The binder covers a surface of large ribosomal subunit protein bL21 made of strands and their connecting loops, where hydrophobic side chains lie among lysines and exposed backbone groups. It is an 87-residue minibinder that meets this surface with helices and loops.

Target sequence: MSYAIFKHGGKQYKVVEGDIVLLDKMDKEPKALVELVEVLAVSKEGKLSCGKPFVNGAKIEAEVINEGRGKKVITFKKRRRKDSKTKRGFRRDFTRVRITKIVA

Starting binder: DEERAMILRYTREMVRGSLEAGMPPEEIERTTATTMAMAFDPNFKMPEGQEEMSEEEYNRRILELNPGISSDFMRLTQKYLEELQAQ

Predicted starting complex, target first:
Amino acid sequence: MSYAIFKHGGKQYKVVEGDIVLLDKMDKEPKALVELVEVLAVSKEGKLSCGKPFVNGAKIEAEVINEGRGKKVITFKKRRRKDSKTKRGFRRDFTRVRITKIVA
Amino acid sequence: DEERAMILRYTREMVRGSLEAGMPPEEIERTTATTMAMAFDPNFKMPEGQEEMSEEEYNRRILELNPGISSDFMRLTQKYLEELQAQ
Repeated sequence: MSYAIFKHGGKQYKVVEGDIVLLDKMDKEPKALVELVEVLAVSKEGKLSCGKPFVNGAKIEAEVINEGRGKKVITFKKRRRKDSKTKRGFRRDFTRVRITKIVA
Repeated sequence: DEERAMILRYTREMVRGSLEAGMPPEEIERTTATTMAMAFDPNFKMPEGQEEMSEEEYNRRILELNPGISSDFMRLTQKYLEELQAQ
């Protein structure tokens, strides 16, 4: 079984071909093909290749399914503070993709 | 054993390469330790609902679900960071 570990948006993902994952928004249309190149590790047929920090020549091909907007993650409206300097994330957009191929 | 030797070598190589690439030490620790846990911990657990998590929340949840990252992989990563920065 083959898998890859990659980095996107400050998060790390472990995926196999066929997985559906939500990534930080990439502004792509449905069915668009995207490549994820920050591959930290890849295992093919039980052979692991680890990056330094990224595996040269490795990439993950994915197809965009859709995009959407998640709920707010940082909202501090329920309590009063001395200064109203709280920065709010009003929305977190994502791109839902299907992992189609792990190239190493 | 063979797996331990791989963990040691890959950890050192990733730390060295990350330093050469200019990655900040805190990021090197998190990235390397989590990657090694994902590759070598058969009980590694991903957070559910990750699509609604900030980077900070996601990384915190990873450590909560996988205490071996802090006790094993992070310690090894910090050892190599200290060693390689002293060169």

Every complex here is a computed model, and every binding outcome is a prediction, not a measurement. Each mutant is compared with the parent, the best design so far. Mutations are always in the binder, and residues of bL21 are marked "target".

## Mutant 1: M23F + Q50P

Loop residue M23 rests on target P53, while Q50, in another loop, only grazes target K11 and Y13. Predicted binding under this pair is improved. F23 reaches both target P53 and F54, and P50 lies against target Y13 while hydrogen bonding to K11 through its backbone. Better hydrophobic cover from either ring may explain the gain. This mutant becomes the parent.

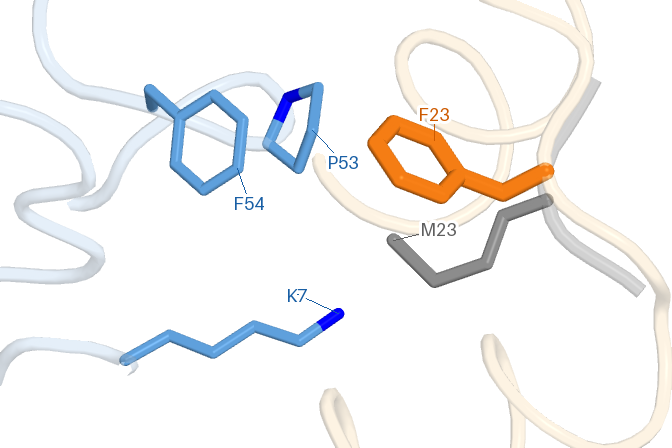
M23F near target K7, P53 and F54, with the old side chain gray, the new one orange and target residues blue. The close-ups each come from a single predicted structure, whose polar contacts are dashed; the text goes by what most predictions agree on, which may be fewer bonds.

## Mutant 2: E13K + M46A

E13 in helix 1 contacts target K52, and loop residue M46 contacts target Y13. Here's the takeaway: predicted binding holds steady. K13 adds a hydrogen bond to the backbone of target C50, while A46 loses contact. The effects may cancel, or both may be small. The parent stays.

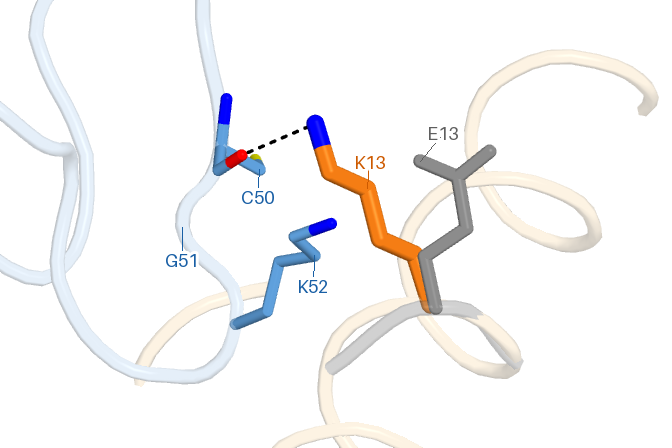
E13K beside target C50, G51 and K52.

## Mutant 3: S18G + E51G + Y58W

S18 in helix 1 touches target P53, and loop residue E51 touches target L22 and F94. Y58 in helix 3 lies along target K11 and hydrogen bonds to the backbone of target Q12. Versus the parent, this mutant is predicted to bind worse. G18 nearly loses contact, G51 keeps just a backbone hydrogen bond to target L22, and W58 lacks the tyrosine's hydrogen bond. Any of these could cost, as could glycine's flexibility.

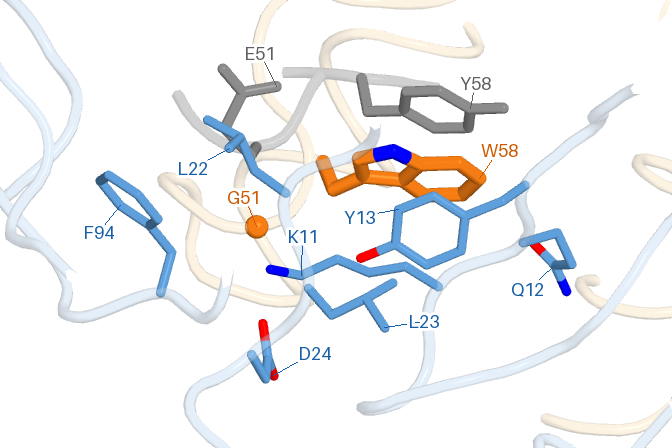
E51G and Y58W with target K11, Q12, Y13, L22 and F94.

## Mutant 4: R30F + P50D

R30 in helix 2 brushes target Q12, and P50 holds target K11 and Y13. Modeled binding is preserved. F30 remains peripheral and D50 gives up the proline's contacts. New hydrogen bonds from binder T31, T35 and N59 may compensate. The parent is unchanged.

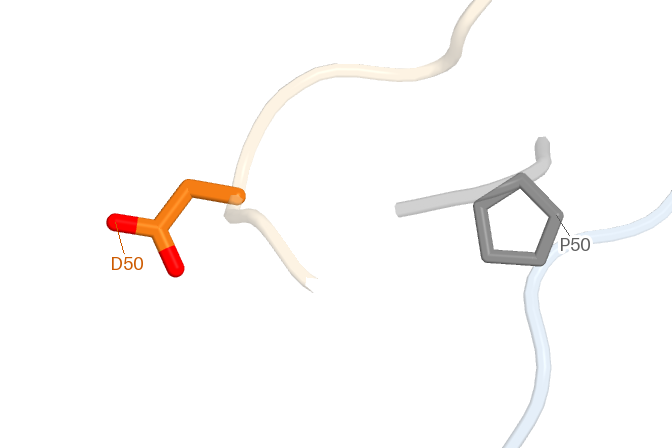
P50D, with the old binder laid onto the new pose and no target residue close enough to draw.

## Mutant 5: E13D + E27W

E13 contacts target K52, and E27 in helix 2 forms a salt bridge with target K7. The takeaway is that computed binding holds steady. D13 keeps its contact, and W27 spreads over target K7, P53 and F54. Aromatic packing seems able to stand in for the salt bridge, though neither mutation is kept.

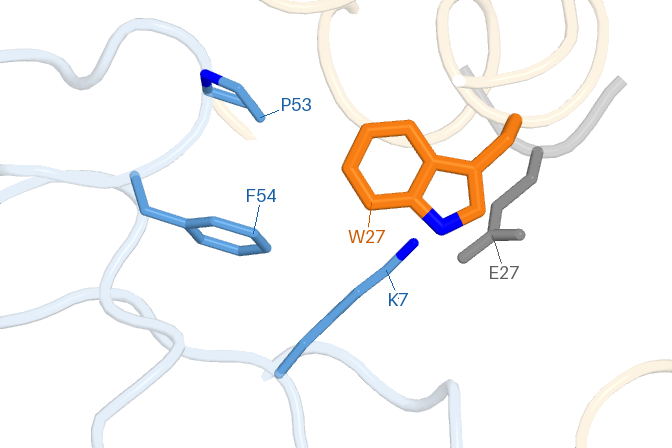
E27W with target K7, P53 and F54.

## Mutant 6: T31E + F40M + E55L

In helix 2, T31 meets target L40 and F40 meets target L48; E55 in helix 3 meets target G10. Against the parent, this mutant is expected to bind worse. All keep their partners, and E31 even adds a salt bridge to target K7. The contacts do not explain the decline, although burying a charge beside a leucine could be costly.

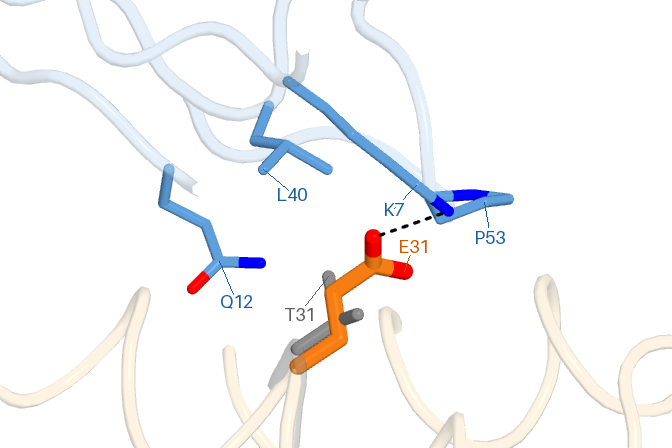
T31E among target K7, Q12, L40 and P53.

## Mutant 7: Y10I + E51Y

Y10 in helix 1 covers target L48 and C50 and hydrogen bonds to that leucine's backbone. E51 sits against target L22 and F94. Predicted binding is impaired. Y51 adds target L23, but I10 retains only target C50, and binder M14 leaves target L40. Losing hydrophobic cover that no neighbor replaces may be the cause.

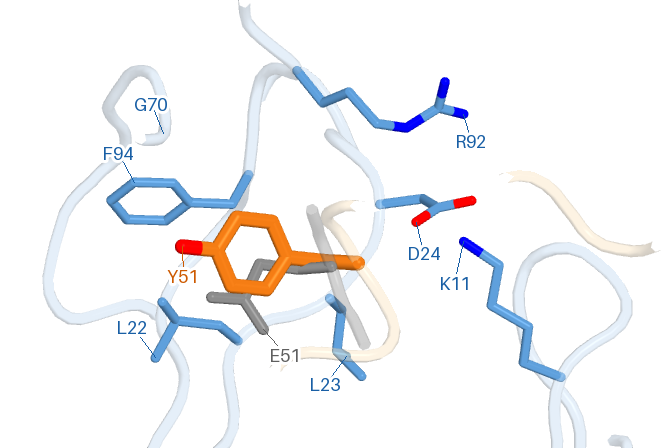
E51Y near target L22, L23, R92 and F94.

## Mutant 8: T31W + E51R + Y58E

T31 touches target L40, E51 touches target L22 and F94, and Y58 engages target K11 and Q12. In the model, binding deteriorates. W31 makes broad contact, but binder E27 loses its salt bridge. R51 moves to target K11, Q12 and Y13 as binder P50 lets go, and E58 lacks the tyrosine's hydrogen bond. The new contacts appear to displace useful ones.

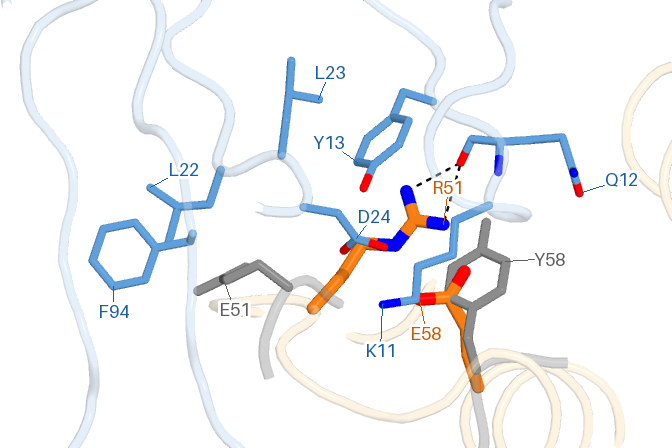
E51R and Y58E with target K11, Q12, Y13, L22 and F94.

## Mutant 9: E27K + F40L + M53A

E27 pairs with target K7, F40 leans on target L48, and the loop backbone at M53 hydrogen bonds to target K11 and R92. Compared with the parent, this mutant is predicted to bind worse. K27 disengages, L40 scarcely reaches target L48, and A53 loses target R92. Unlike tryptophan, lysine at 27 offers nothing for the lost salt bridge and may repel target K7, but the other mutations could share the blame.

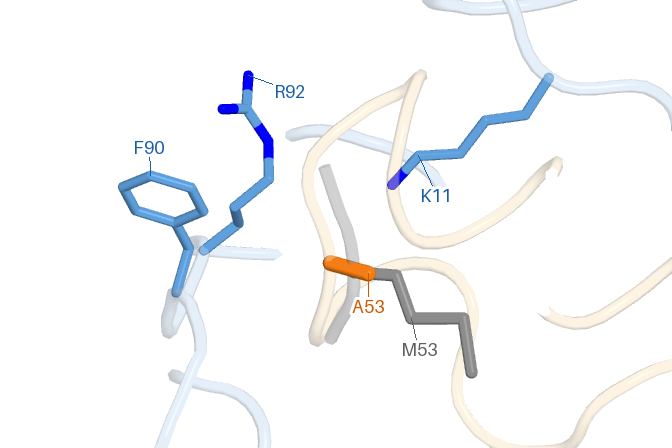
M53A with target K11, F90 and R92.

## Mutant 10: Y10E + E52A + N59Q

Y10 covers target L48 and C50, loop residue E52 touches target G70 and K71, and N59 in helix 3 has no lasting partner. Computed binding is preserved. E10 keeps only target C50, A52 mostly withdraws, and Q59 stays free. Binder M6 now covers target L48, perhaps making up for the tyrosine. The parent stays.

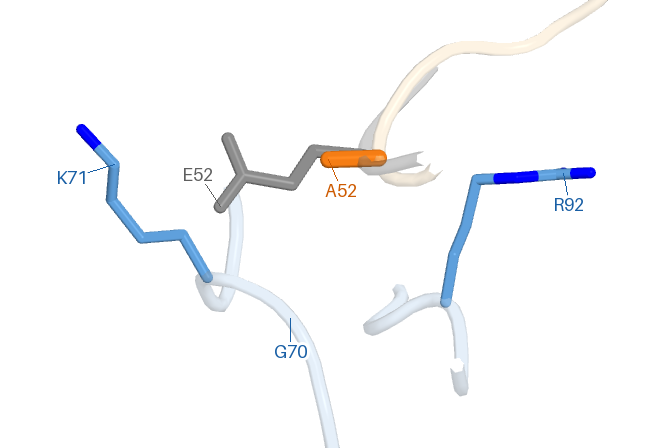
E52A near target G70, K71 and R92.

## Mutant 11: F23Y + E51W

F23 rests on target P53 and F54, and E51 on target L22 and F94. Here's the takeaway: modeled binding holds steady. W51 extends to target L23, G70 and R92, while Y23 loosens its hold and binder M53 loses its bond to target R92. Gains and losses plausibly balance, and the parent stands.

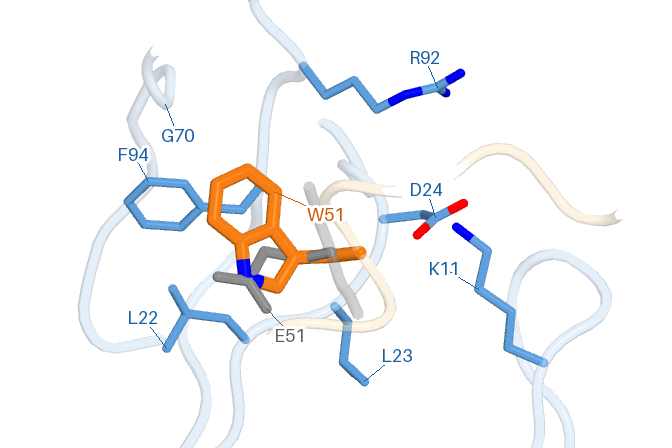
E51W among target L22, L23, G70, R92 and F94.

## Mutant 12: E13D + A39I + E52R

E13 contacts target K52, A39 in helix 2 only skims target Y3, I5 and L48, and E52 contacts target G70 and K71. Versus the parent, this mutant is predicted to bind better. I39 fits against target I5, A41 and L48, D13 keeps target K52, and R52 keeps target G70. Binder Y58 gains a hydrogen bond to target Q12, while binder Y10's hydrogen bond and F40's contact disappear. Filling a hydrophobic hollow with isoleucine is the likeliest reason, though it is not tested alone. All three mutations pass into the new parent.

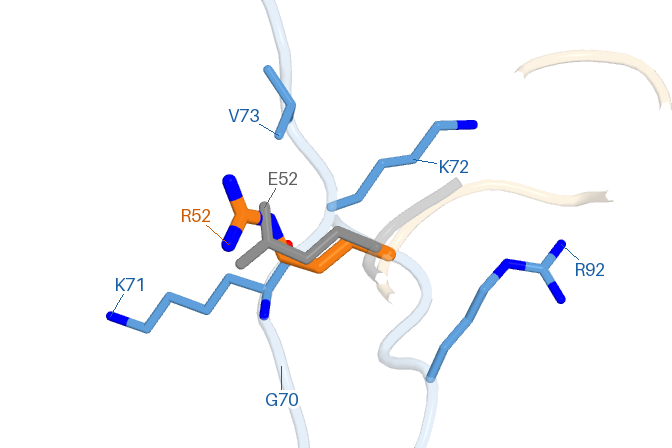
E52R beside target G70, K71, V73 and R92.

## Mutant 13: T34I + L63V

T34 in helix 2 touches target Q12, while L63 in helix 3 makes no consistent target contact. Predicted binding is impaired. I34 still meets target Q12, but binder Y58 loses its added hydrogen bond there, and binder T35 and M46 lose packing despite new hydrogen bonds from helix 2. Isoleucine may suit this polar spot poorly, or V63 may weaken the binder's own packing.

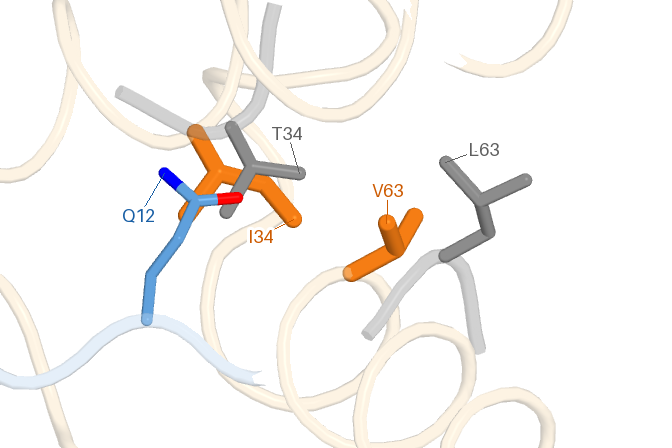
T34I and L63V, with target Q12.

## Mutant 14: D13E + M46Q

D13 touches target K52, and M46 touches target Y13. The takeaway is that expected binding holds steady. E13 keeps the same partner, and Q46 trades packing for a hydrogen bond to the backbone of target Q12. Both positions look tolerant, and the parent stays.

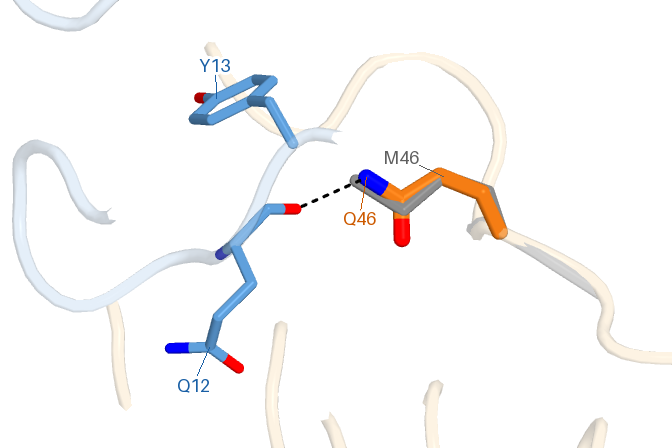
M46Q beside target Q12 and Y13.

## Mutant 15: M6F + S18I + I39V

In helix 1, M6 grazes target L48, and S18 grazes target K52 and P53. I39 contacts target I5, A41 and L48. Against the parent, this mutant is predicted to bind far worse. F6 gains target L48, but V39 no longer reaches target I5 or A41. I18 settles on target P53 while binder F23 loses both its partners. Weakening two hydrophobic patches at once probably explains the large drop.

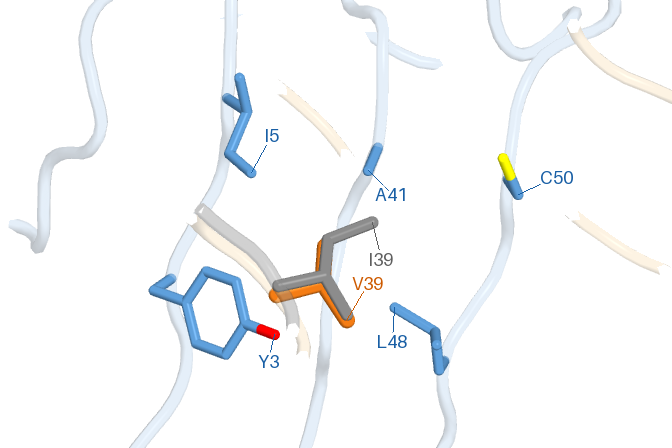
I39V among target Y3, I5, A41, L48 and C50.

## Mutant 16: Y10N + E51Y

Y10 lies on target L48 and C50, and E51 on target L22 and F94. Modeled binding is preserved. N10 keeps only target C50, and Y51 adds target R92. Unlike in mutant 7, which also carries E51Y, binder M6 and F40 move in on target L48, which may cushion the loss. Neither mutation is kept.

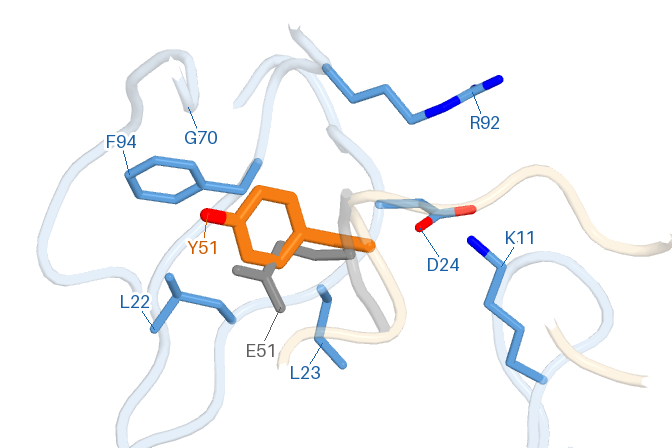
E51Y with target L22, G70, R92 and F94.

## Mutant 17: Y10N + D13E

Y10 covers target L48 and C50, and D13 meets target K52. Here, too, predicted binding holds steady. N10 releases target L48, binder M6 and F40 again take it up, and E13 keeps its contact. Covering that leucine seems to matter more than which residue does it. The parent remains.

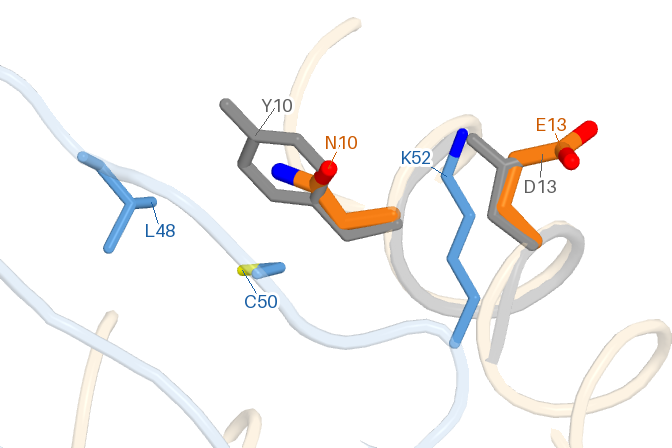
Y10N and D13E with target L48, C50 and K52.

## Mutant 18: R52E + Y58R

R52 touches target G70, while Y58 lies along target K11 and hydrogen bonds to target Q12. Versus the parent, this mutant is predicted to bind far worse. E52 shifts to target V73. R58 keeps the bond to the backbone of target Q12 and reaches target Y13, which binder M46 and P50 both abandon. Since earlier parents carry E52, suspicion falls on R58, which may crowd the loop and brings positive charge beside target K11.

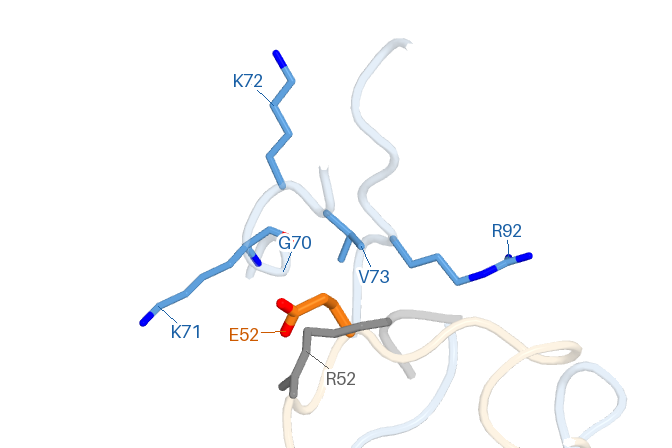
R52E near target G70, K71, V73 and R92.

## Mutant 19: S18Y + M53D

S18 lightly brushes target K52 and P53, and the backbone of M53 hydrogen bonds to target K11. Computed binding is impaired. D53 adds a backbone bond to target R92, but Y18 takes up target P53 and binder F23 loses its grip on target P53 and F54. As in mutant 15, bulk at 18 may push the phenylalanine aside, though M53D could also contribute.

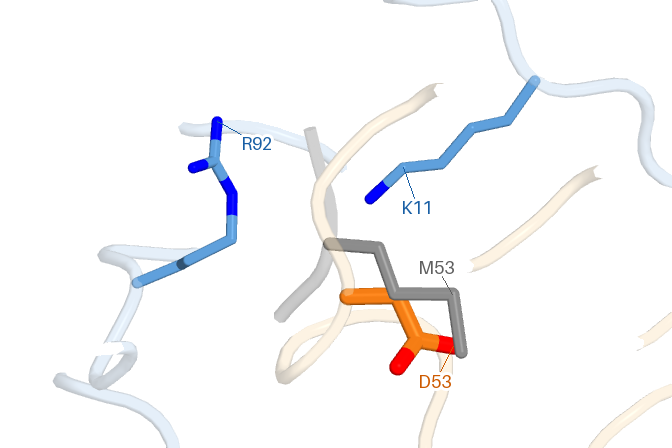
M53D with target K11 and R92.

## What bL21 wants

The best design is mutant 12, which differs from the start by E13D + M23F + A39I + Q50P + E52R. It is predicted to bind better than the starting design, with a confidently modeled interface.

Final binder: DEERAMILRYTRDMVRGSLEAGFPPEEIERTTATTMAMIFDPNFKMPEGPERMSEEEYNRRILELNPGISSDFMRLTQKYLEELQAQ

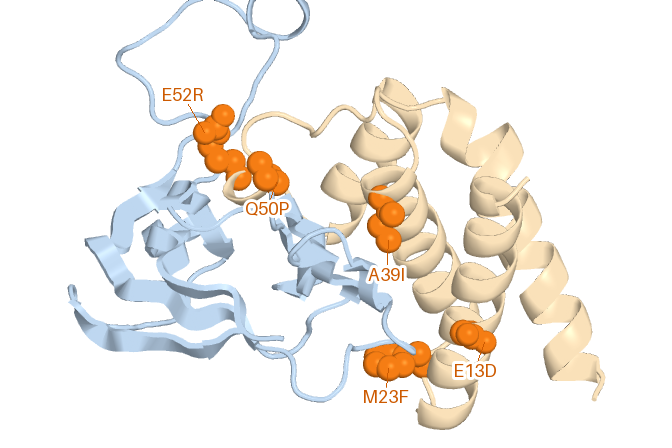
The final complex, with the target pale blue, the binder pale orange and the side chains that differ from the start as orange spheres.

The predictions favor well-fitted hydrophobic side chains: isoleucine at binder position 39 against target I5, A41 and L48, and phenylalanine at 23 over target P53 and F54. Binder M14 and M38, never mutated, complete this cover. Along target K11, Q12 and Y13, they favor tyrosine at 58 for both packing and hydrogen bonding, supported by backbone bonds from P50 and M53. Every mutant that replaces Y58, M53 or S18 fares worse, although always alongside other mutations.

Binder positions 13 and 46 appear permissive, position 10 can vary if neighbors cover target L48, and position 27 accepts glutamate or tryptophan. The predictions argue against bulk at 18, charge or bulk at 31, a smaller side chain at 39, and positive charge at 27 or 58, where it faces the target's lysines. Above all, they favor new contacts that leave the neighboring ones in place.